# Side-chain changes in a nanobody directed at UPF0102 protein FM114_07000

A leucine at the end of a helix, flanked by two glycines, is the landmark of the site examined here on the UPF0102 protein FM114_07000 from Actinomycetes. The site also takes in neighboring loops and a strand near the C-terminus.

Target sequence, possibly a single domain: MDTRTPTRSHDQRVGRLGEDLADAHLRGLGWQIIERNWRCREGELDIIARDPDPASRGTLVFVEVKYRSGLGFGDPLEAVTRAKVAKLRQLGLTWLRQQRDRGRPPLTEDIRIDAIGVLRRAGQPHEVTHVRGITR

Starting nanobody: EVQLAESGGGLVEPGGSLRLSCAASGRTSSIVGMGWGRQAPGKQRELVATINNRGRIYYVDSVKGRFTISRDNAKNTVYLQMNSLKPEDTAVYYCNAVSRRSRDTYTESWGQGTQVTVSS

Backbone model:
């Protein structure tokens, strides 16, 4: 946890750093970033991206990002429960409906929920762990 | 585990060129993409360029048209050709690899960095 940041709240700065690192990771995989920080009445989605699997028209992926500093004995991805995954899937379907209503239907309706954990380590580069398909 | 070794940094004048190399060793068959990031003094590390297993390339806008990433699969080596260098390109450049840790999990490795300084 970094306590010597500028005037913005610590939680807001930490959340954005984690998302920026996850964004860079996904671009390194060759994914297309469609949207970040989408919100609706029911909740929010951190990153919406397209995994361009060449065997298909790609997969639409809703990516949950978790950031932690200092590992202790906790994995940042331990907080991603089955209930959270179910909610993320519902939010993803809401996002899809909005895209269709705006005349921008995606190329595919195959969807997946992924999680990215970002661990800040003192004096070392961050550690990024990306788990595909966290539905099981 | 994947280890990364960068080389090719140095001091150049504005408008000059440098070619960075990064050799991967260890569990290289797990690598699904490689690339470069950079960190200028007092700034956060930023992505510069990436290339994945299937040749899909990404560049940050500030280097498009000036930098070219390429890969030698037989040597597990990625290169960054940097042309038309500007003082704003001064940074430590870090090699990066994204690796499959298991069927459904990716992780990252970073090198120790090589200094690039662009000054008159």

All structures and effects were obtained by computation, and none was measured experimentally. Residues are numbered sequentially along each chain, without an antibody numbering scheme.

In the starting model, the binder's CDR2 lay against target residues R27 to G30 and reached P52 and P54. Its CDR3 ran along the target strand from V128 to R132 and also met the helix at H25 and L29. Each design applied swaps to the current lead, initially this nanobody, and was compared with it.

## 1. T50->A and Y58->F

Together, T50->A and Y58->F in CDR2 were predicted to be advantageous. Binder T50 had hydrogen-bonded to the backbone of target R27 and rested on G28, whereas alanine only grazed them. F58 lay against R27 as tyrosine had. Removing hydroxyls may have eased the cost of burying polar groups, but neither swap could be credited separately. This design became the current lead.

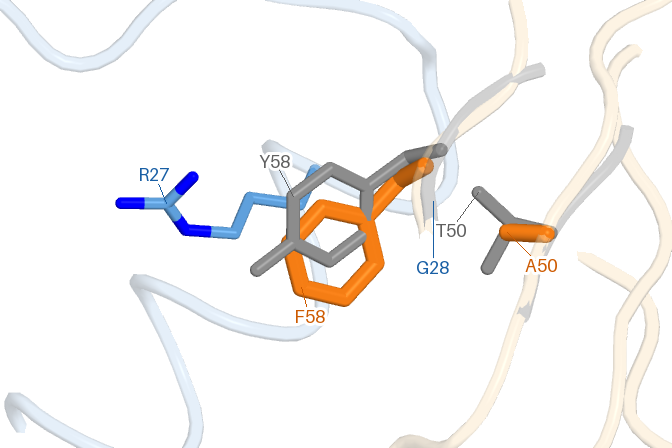
T50->A and Y58->F beside target R27 and G28, with old side chains gray, new ones orange and target residues blue. Throughout, dashed lines are the polar contacts of just the one model drawn; the text goes by what most predictions agree on, which may be fewer bonds.

## 2. Y106->F

The CDR3 swap Y106->F was computed to be unfavorable. Phenylalanine retained tyrosine's packing against target L29, H130 and R132, along with the backbone hydrogen bond to H130. These unchanged contacts did not explain the decline, and tyrosine stayed.

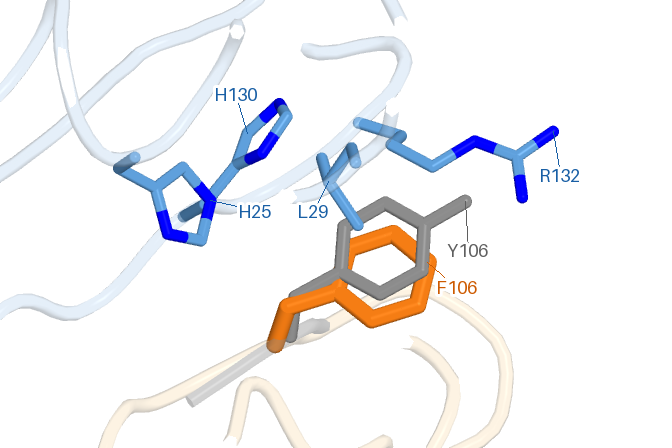
Y106->F with target H25, L29, H130 and R132.

## 3. F58->T and T107->V

Combining F58->T with T107->V proved unfavorable in the calculation. Binder T58 still touched target R27 and added a hydrogen bond to its backbone, but V107 lost threonine's bond to the backbone of V128 and scarcely reached the strand. Elsewhere, binder A50 gained contact with target G28 and Y106 bonded to R132, while binder L47 and N52 lost packing on A24 and L29, respectively. The new bonds apparently did not offset the losses.

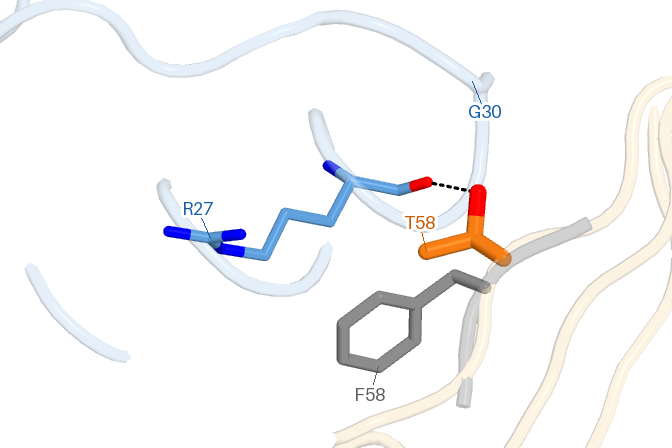
F58->T near target R27 and G30.

## 4. A50->G and R103->K

A50->G with R103->K was predicted to be severely damaging, and no reliable binding mode emerged. Binder A50 had only brushed target R27 and G28, and R103 had only brushed R132. Such light contacts explained little, although glycine could have loosened CDR2.

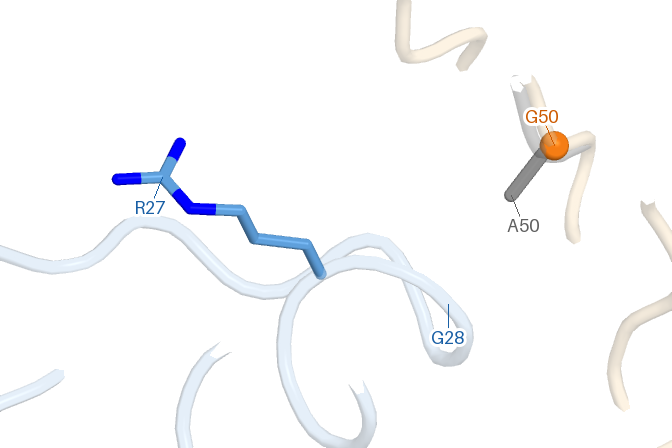
A50->G laid onto the earlier pose, beside target R27 and G28.

## 5. V98->S

For V98->S, the computed effect was strongly unfavorable. The binder's valine had nestled against target H25 and L29, which the smaller, polar serine hardly reached. Binder N52 also lost its packing on L29. This suggested that the end of the helix needed nonpolar cover.

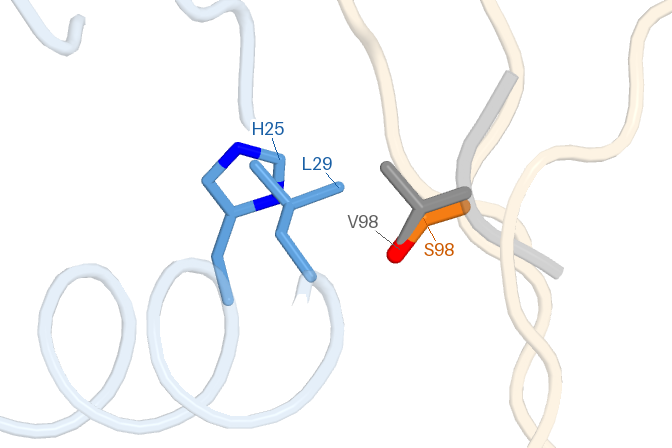
V98->S facing target H25 and L29.

## 6. R56->W

The swap R56->W was predicted to do considerable damage. Binder R56 had stretched across target G30 and P52, while tryptophan kept only G30. A rigid ring system may have been unable to follow this loop surface as the flexible arginine did.

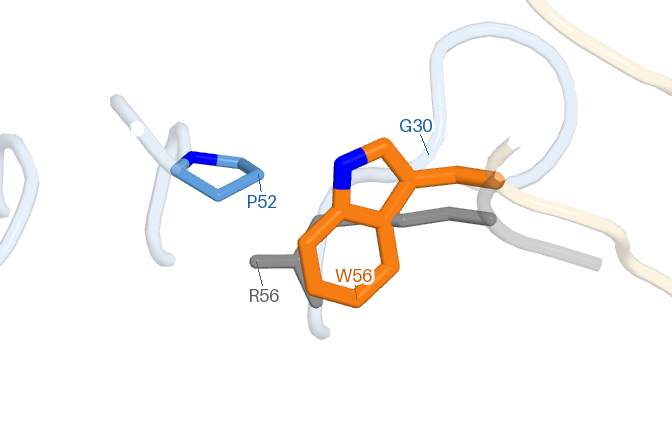
R56->W next to target G30 and P52.

## 7. E108->V

E108->V was computed to be highly unfavorable. The binder's glutamate had hydrogen-bonded to target H25 and lain against H25 and V128. Valine touched L21 and H25, and the pose shifted. Binder residue 108 now paired its backbone with target H126, Y106 with V128, and D104 with H130 instead of R132. Binder T105 gained target E127, but V98 left L29 and R54 left P54. The short, branched side chain seemingly could not hold CDR3 in its original register.

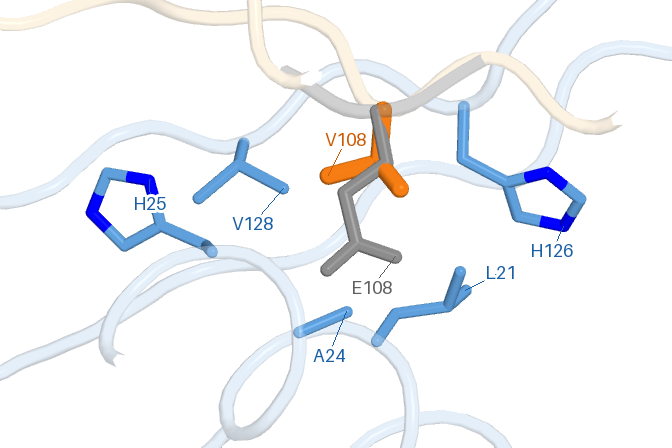
E108->V with the old binder laid onto the new pose, among target L21, A24, H25, H126 and V128.

## 8. F58->R

Heavy damage was predicted for F58->R, which left the binder without a dependable pose. Its phenylalanine had leaned on target R27. Placing another positive charge beside that arginine plausibly replaced useful packing with repulsion.

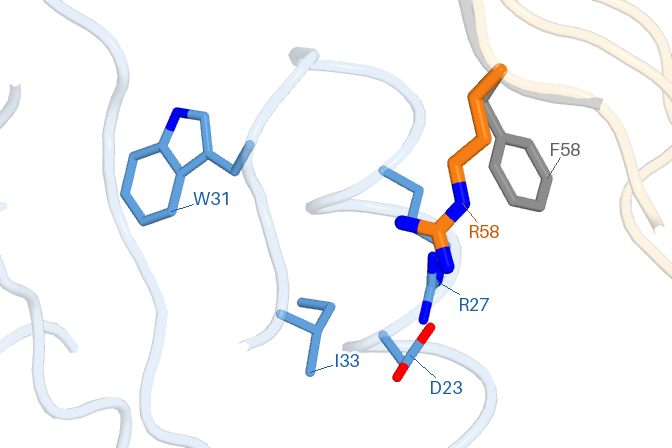
F58->R laid onto the earlier pose, near target D23, R27, W31 and I33.

## 9. V98->L and D104->L

The pair V98->L and D104->L was computed to be very unfavorable. Binder L98 touched target G28 and L29 instead of H25 and L29, and binder E108 also lost its packing on H25. L104 preserved the backbone bond to target R132 but removed a negative charge beside it. Either a poorer fit at the helix or the missing charge could have been responsible.

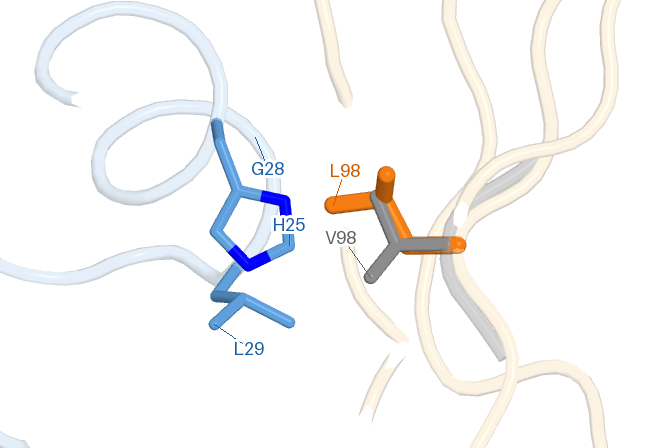
V98->L against target H25, G28 and L29.

## 10. N52->V and D104->E

N52->V together with D104->E was predicted to be seriously damaging, with no trustworthy pose. Binder N52 had hydrogen-bonded to the backbone of target L29 and packed against L29 and G30. Valine's side chain could not supply that bond. Glutamate kept the charge of D104 but lengthened a residue whose backbone paired with target R132, so both swaps were suspect.

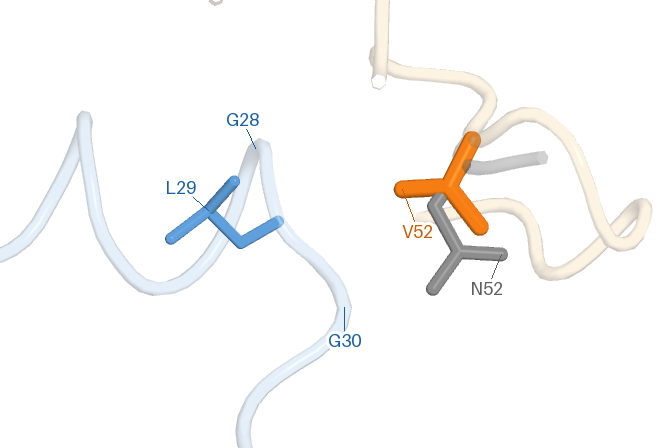
N52->V beside target G28, L29 and G30.

## 11. N52->G and R54->K

With N52->G and R54->K, the computed outcome was markedly unfavorable and the binder's placement uncertain. Glycine removed the amide that had bonded to target L29, while lysine replaced the arginine resting on P54. Loss of the amide was a plausible cause, though it was not isolated.

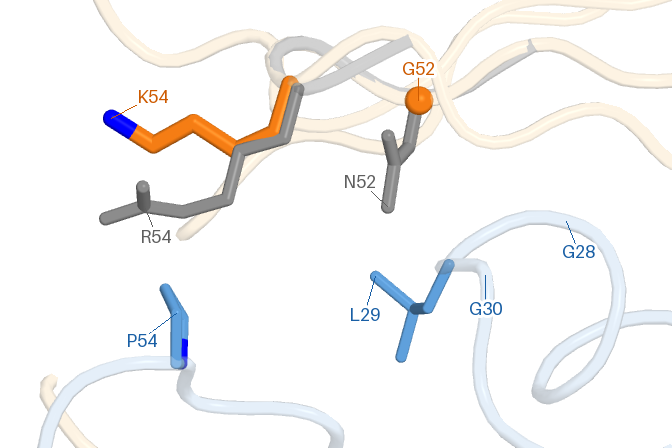
N52->G and R54->K laid onto the earlier pose, with target G28, L29, G30 and P54.

## 12. R54->K and R103->Y

R54->K paired with R103->Y was predicted to be very damaging, and the complex could not be modelled reliably. Binder R54 had touched target P54, and R103 had lain at the fringe of R132. These peripheral contacts did not account for so large an effect.

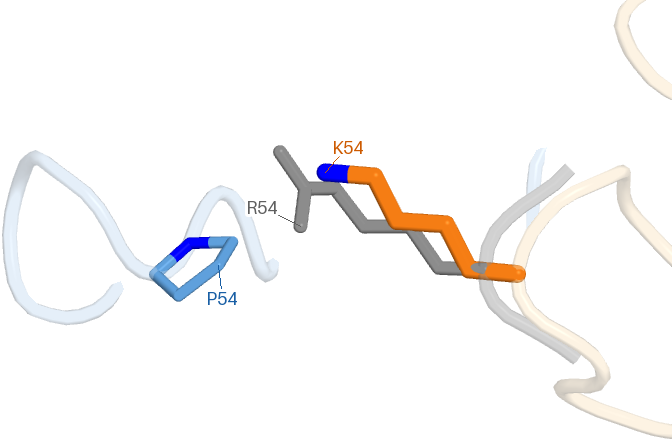
R54->K near target P54.

## 13. D104->E and Y106->F

The combination of D104->E and Y106->F was computed to be deeply unfavorable and gave no credible pose. Both binder positions had paired with the target strand, at R132 and H130 respectively. Since Y106->F alone had preserved the pose, the longer glutamate, or its interplay with phenylalanine, was the likelier cause.

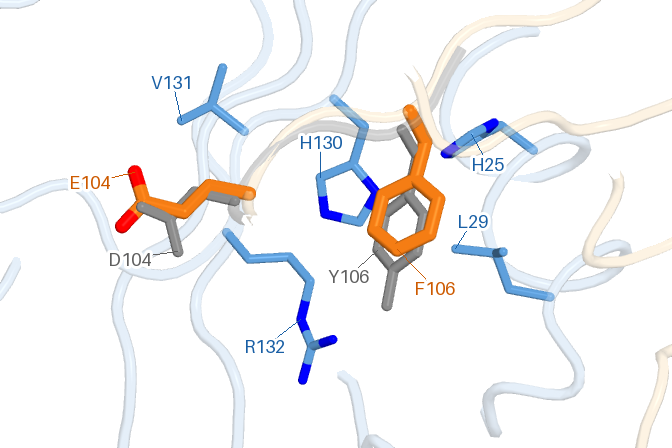
Y106->F and D104->E with target H25, L29, H130, V131 and R132.

## 14. G33->H and F58->M

G33->H in CDR1, with F58->M, was predicted to be highly damaging, leaving the binding mode unresolved. Binder G33 had just skimmed target G28, where a histidine ring may not have fitted. Methionine also removed the flat aromatic surface that had faced target R27, and the two effects could not be separated.

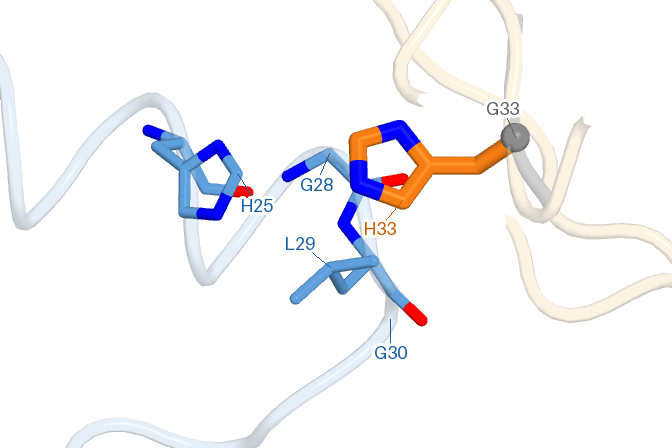
G33->H laid onto the earlier pose, near target H25, G28, L29 and G30.

## 15. T105->V

The swap T105->V was predicted to be advantageous. The binder's threonine had made only glancing contact with target T129, H130 and V131, whereas valine settled against V131. Exchanging a hydroxyl for a methyl probably suited this nonpolar neighbor while retaining the branched shape that strands favor. This design became the current lead.

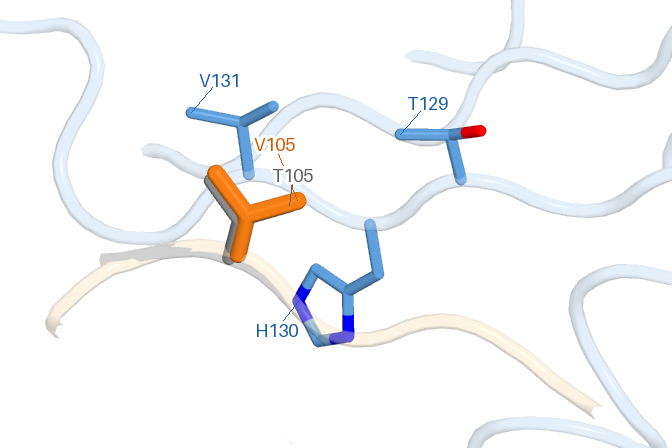
T105->V along target T129, H130 and V131.

## 16. R54->S and D104->G

R54->S with D104->G was computed to be sharply unfavorable, and no convincing pose remained. Serine shortened the binder side chain that had reached target P54. Glycine removed the charge opposite target R132 and may have made the paired CDR3 backbone too flexible.

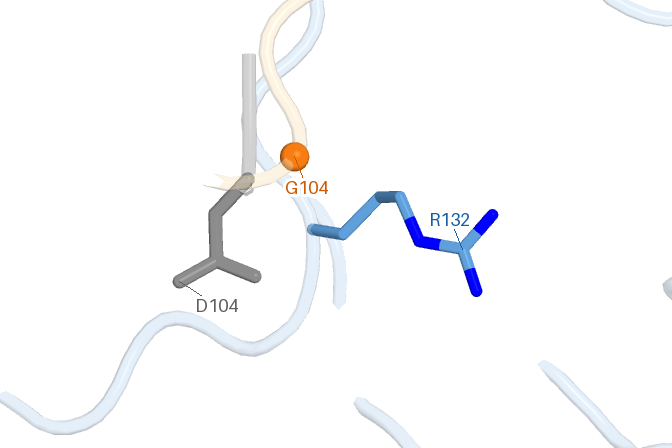
D104->G opposite target R132.

## 17. Y106->F and E108->M

Jointly, Y106->F and E108->M were computed to be favorable. Methionine gave up glutamate's hydrogen bond to target H25 but spread across L21, A24, H25 and V128, and its backbone bonded to V128. Binder F106 kept target L29, R132 and the backbone bond to H130, though it no longer packed against H130. Binder A50 gained contact with target R27, V98 gained G28, and D104 formed a salt bridge with R132.

Because Y106->F alone had been unfavorable in an earlier lead, methionine probably drove the gain, although it was never tested singly. Unlike valine, it appeared long enough to span helix and strand. Both swaps passed into the current lead.

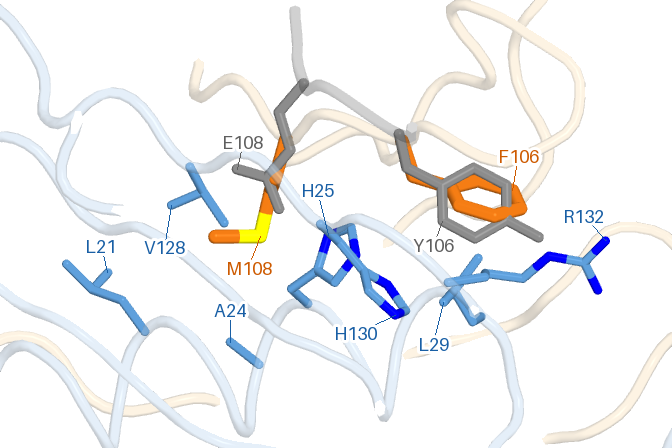
Y106->F and E108->M among target L21, A24, H25, L29, V128, H130 and R132.

## 18. R54->D and V105->I

R54->D with V105->I was predicted to be tolerated, with essentially no net change. In the current lead, binder R54 only grazed target P54, and aspartate made no lasting contact. I105, like V105 in this lead, merely skimmed target T129 to V131. The salt bridge from binder D104 to target R132 disappeared. Arginine at position 54 thus seemed dispensable here, but the lead was unchanged.

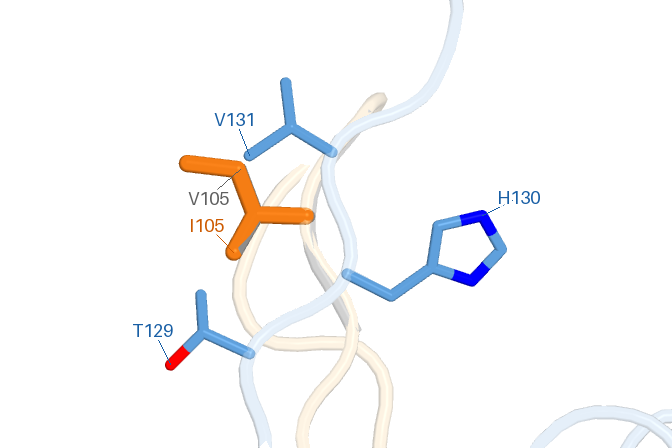
V105->I along target T129, H130 and V131.

## What the predictions favored

Design 17 was the best overall, carrying T50->A, Y58->F, T105->V, Y106->F and E108->M. It was predicted to be far better than the starting nanobody, and its interface was modelled with confidence.

Final sequence: EVQLAESGGGLVEPGGSLRLSCAASGRTSSIVGMGWGRQAPGKQRELVAAINNRGRIFYVDSVKGRFTISRDNAKNTVYLQMNSLKPEDTAVYYCNAVSRRSRDVFTMSWGQGTQVTVSS

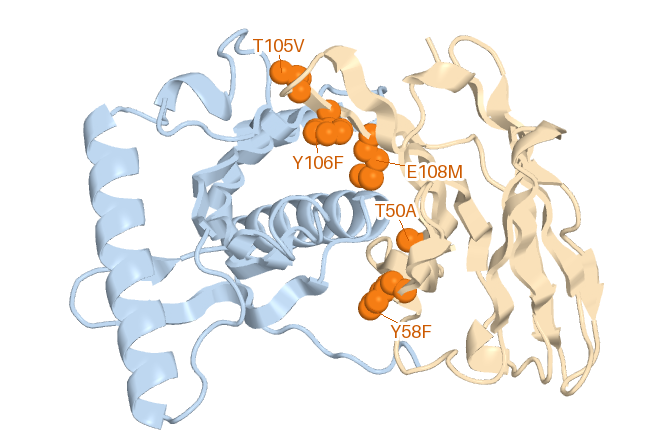
The final complex, with the target pale blue, the binder pale orange and side chains that differ from the start as orange spheres.

The predictions favored nonpolar cover for the target helix. This meant a compact valine at binder position 98 against target H25 and L29, a long, flexible methionine at 108 between L21 and V128, and an aromatic ring at 106 over L29 and R132. Alanine at 50 and phenylalanine at 58, introduced together, suited target R27. Binder framework residues L47 and W110 added packing along the helix.

Polar anchors were retained at the edges. Binder N52 and R56 bonded to the target backbone at L29 and G30, while CDR3 paired with V128, H130 and R132. A short acidic residue at binder position 104 complemented target R132, and every design replacing it fared much worse, though always with a second swap. A branched nonpolar residue suited position 105.

The predictions argued against serine at binder position 98, tryptophan at 56, valine at 108 and a positive charge at 58. Less certainly, they discouraged bulk at 33, glycine at 50 and loss of the amide at 52.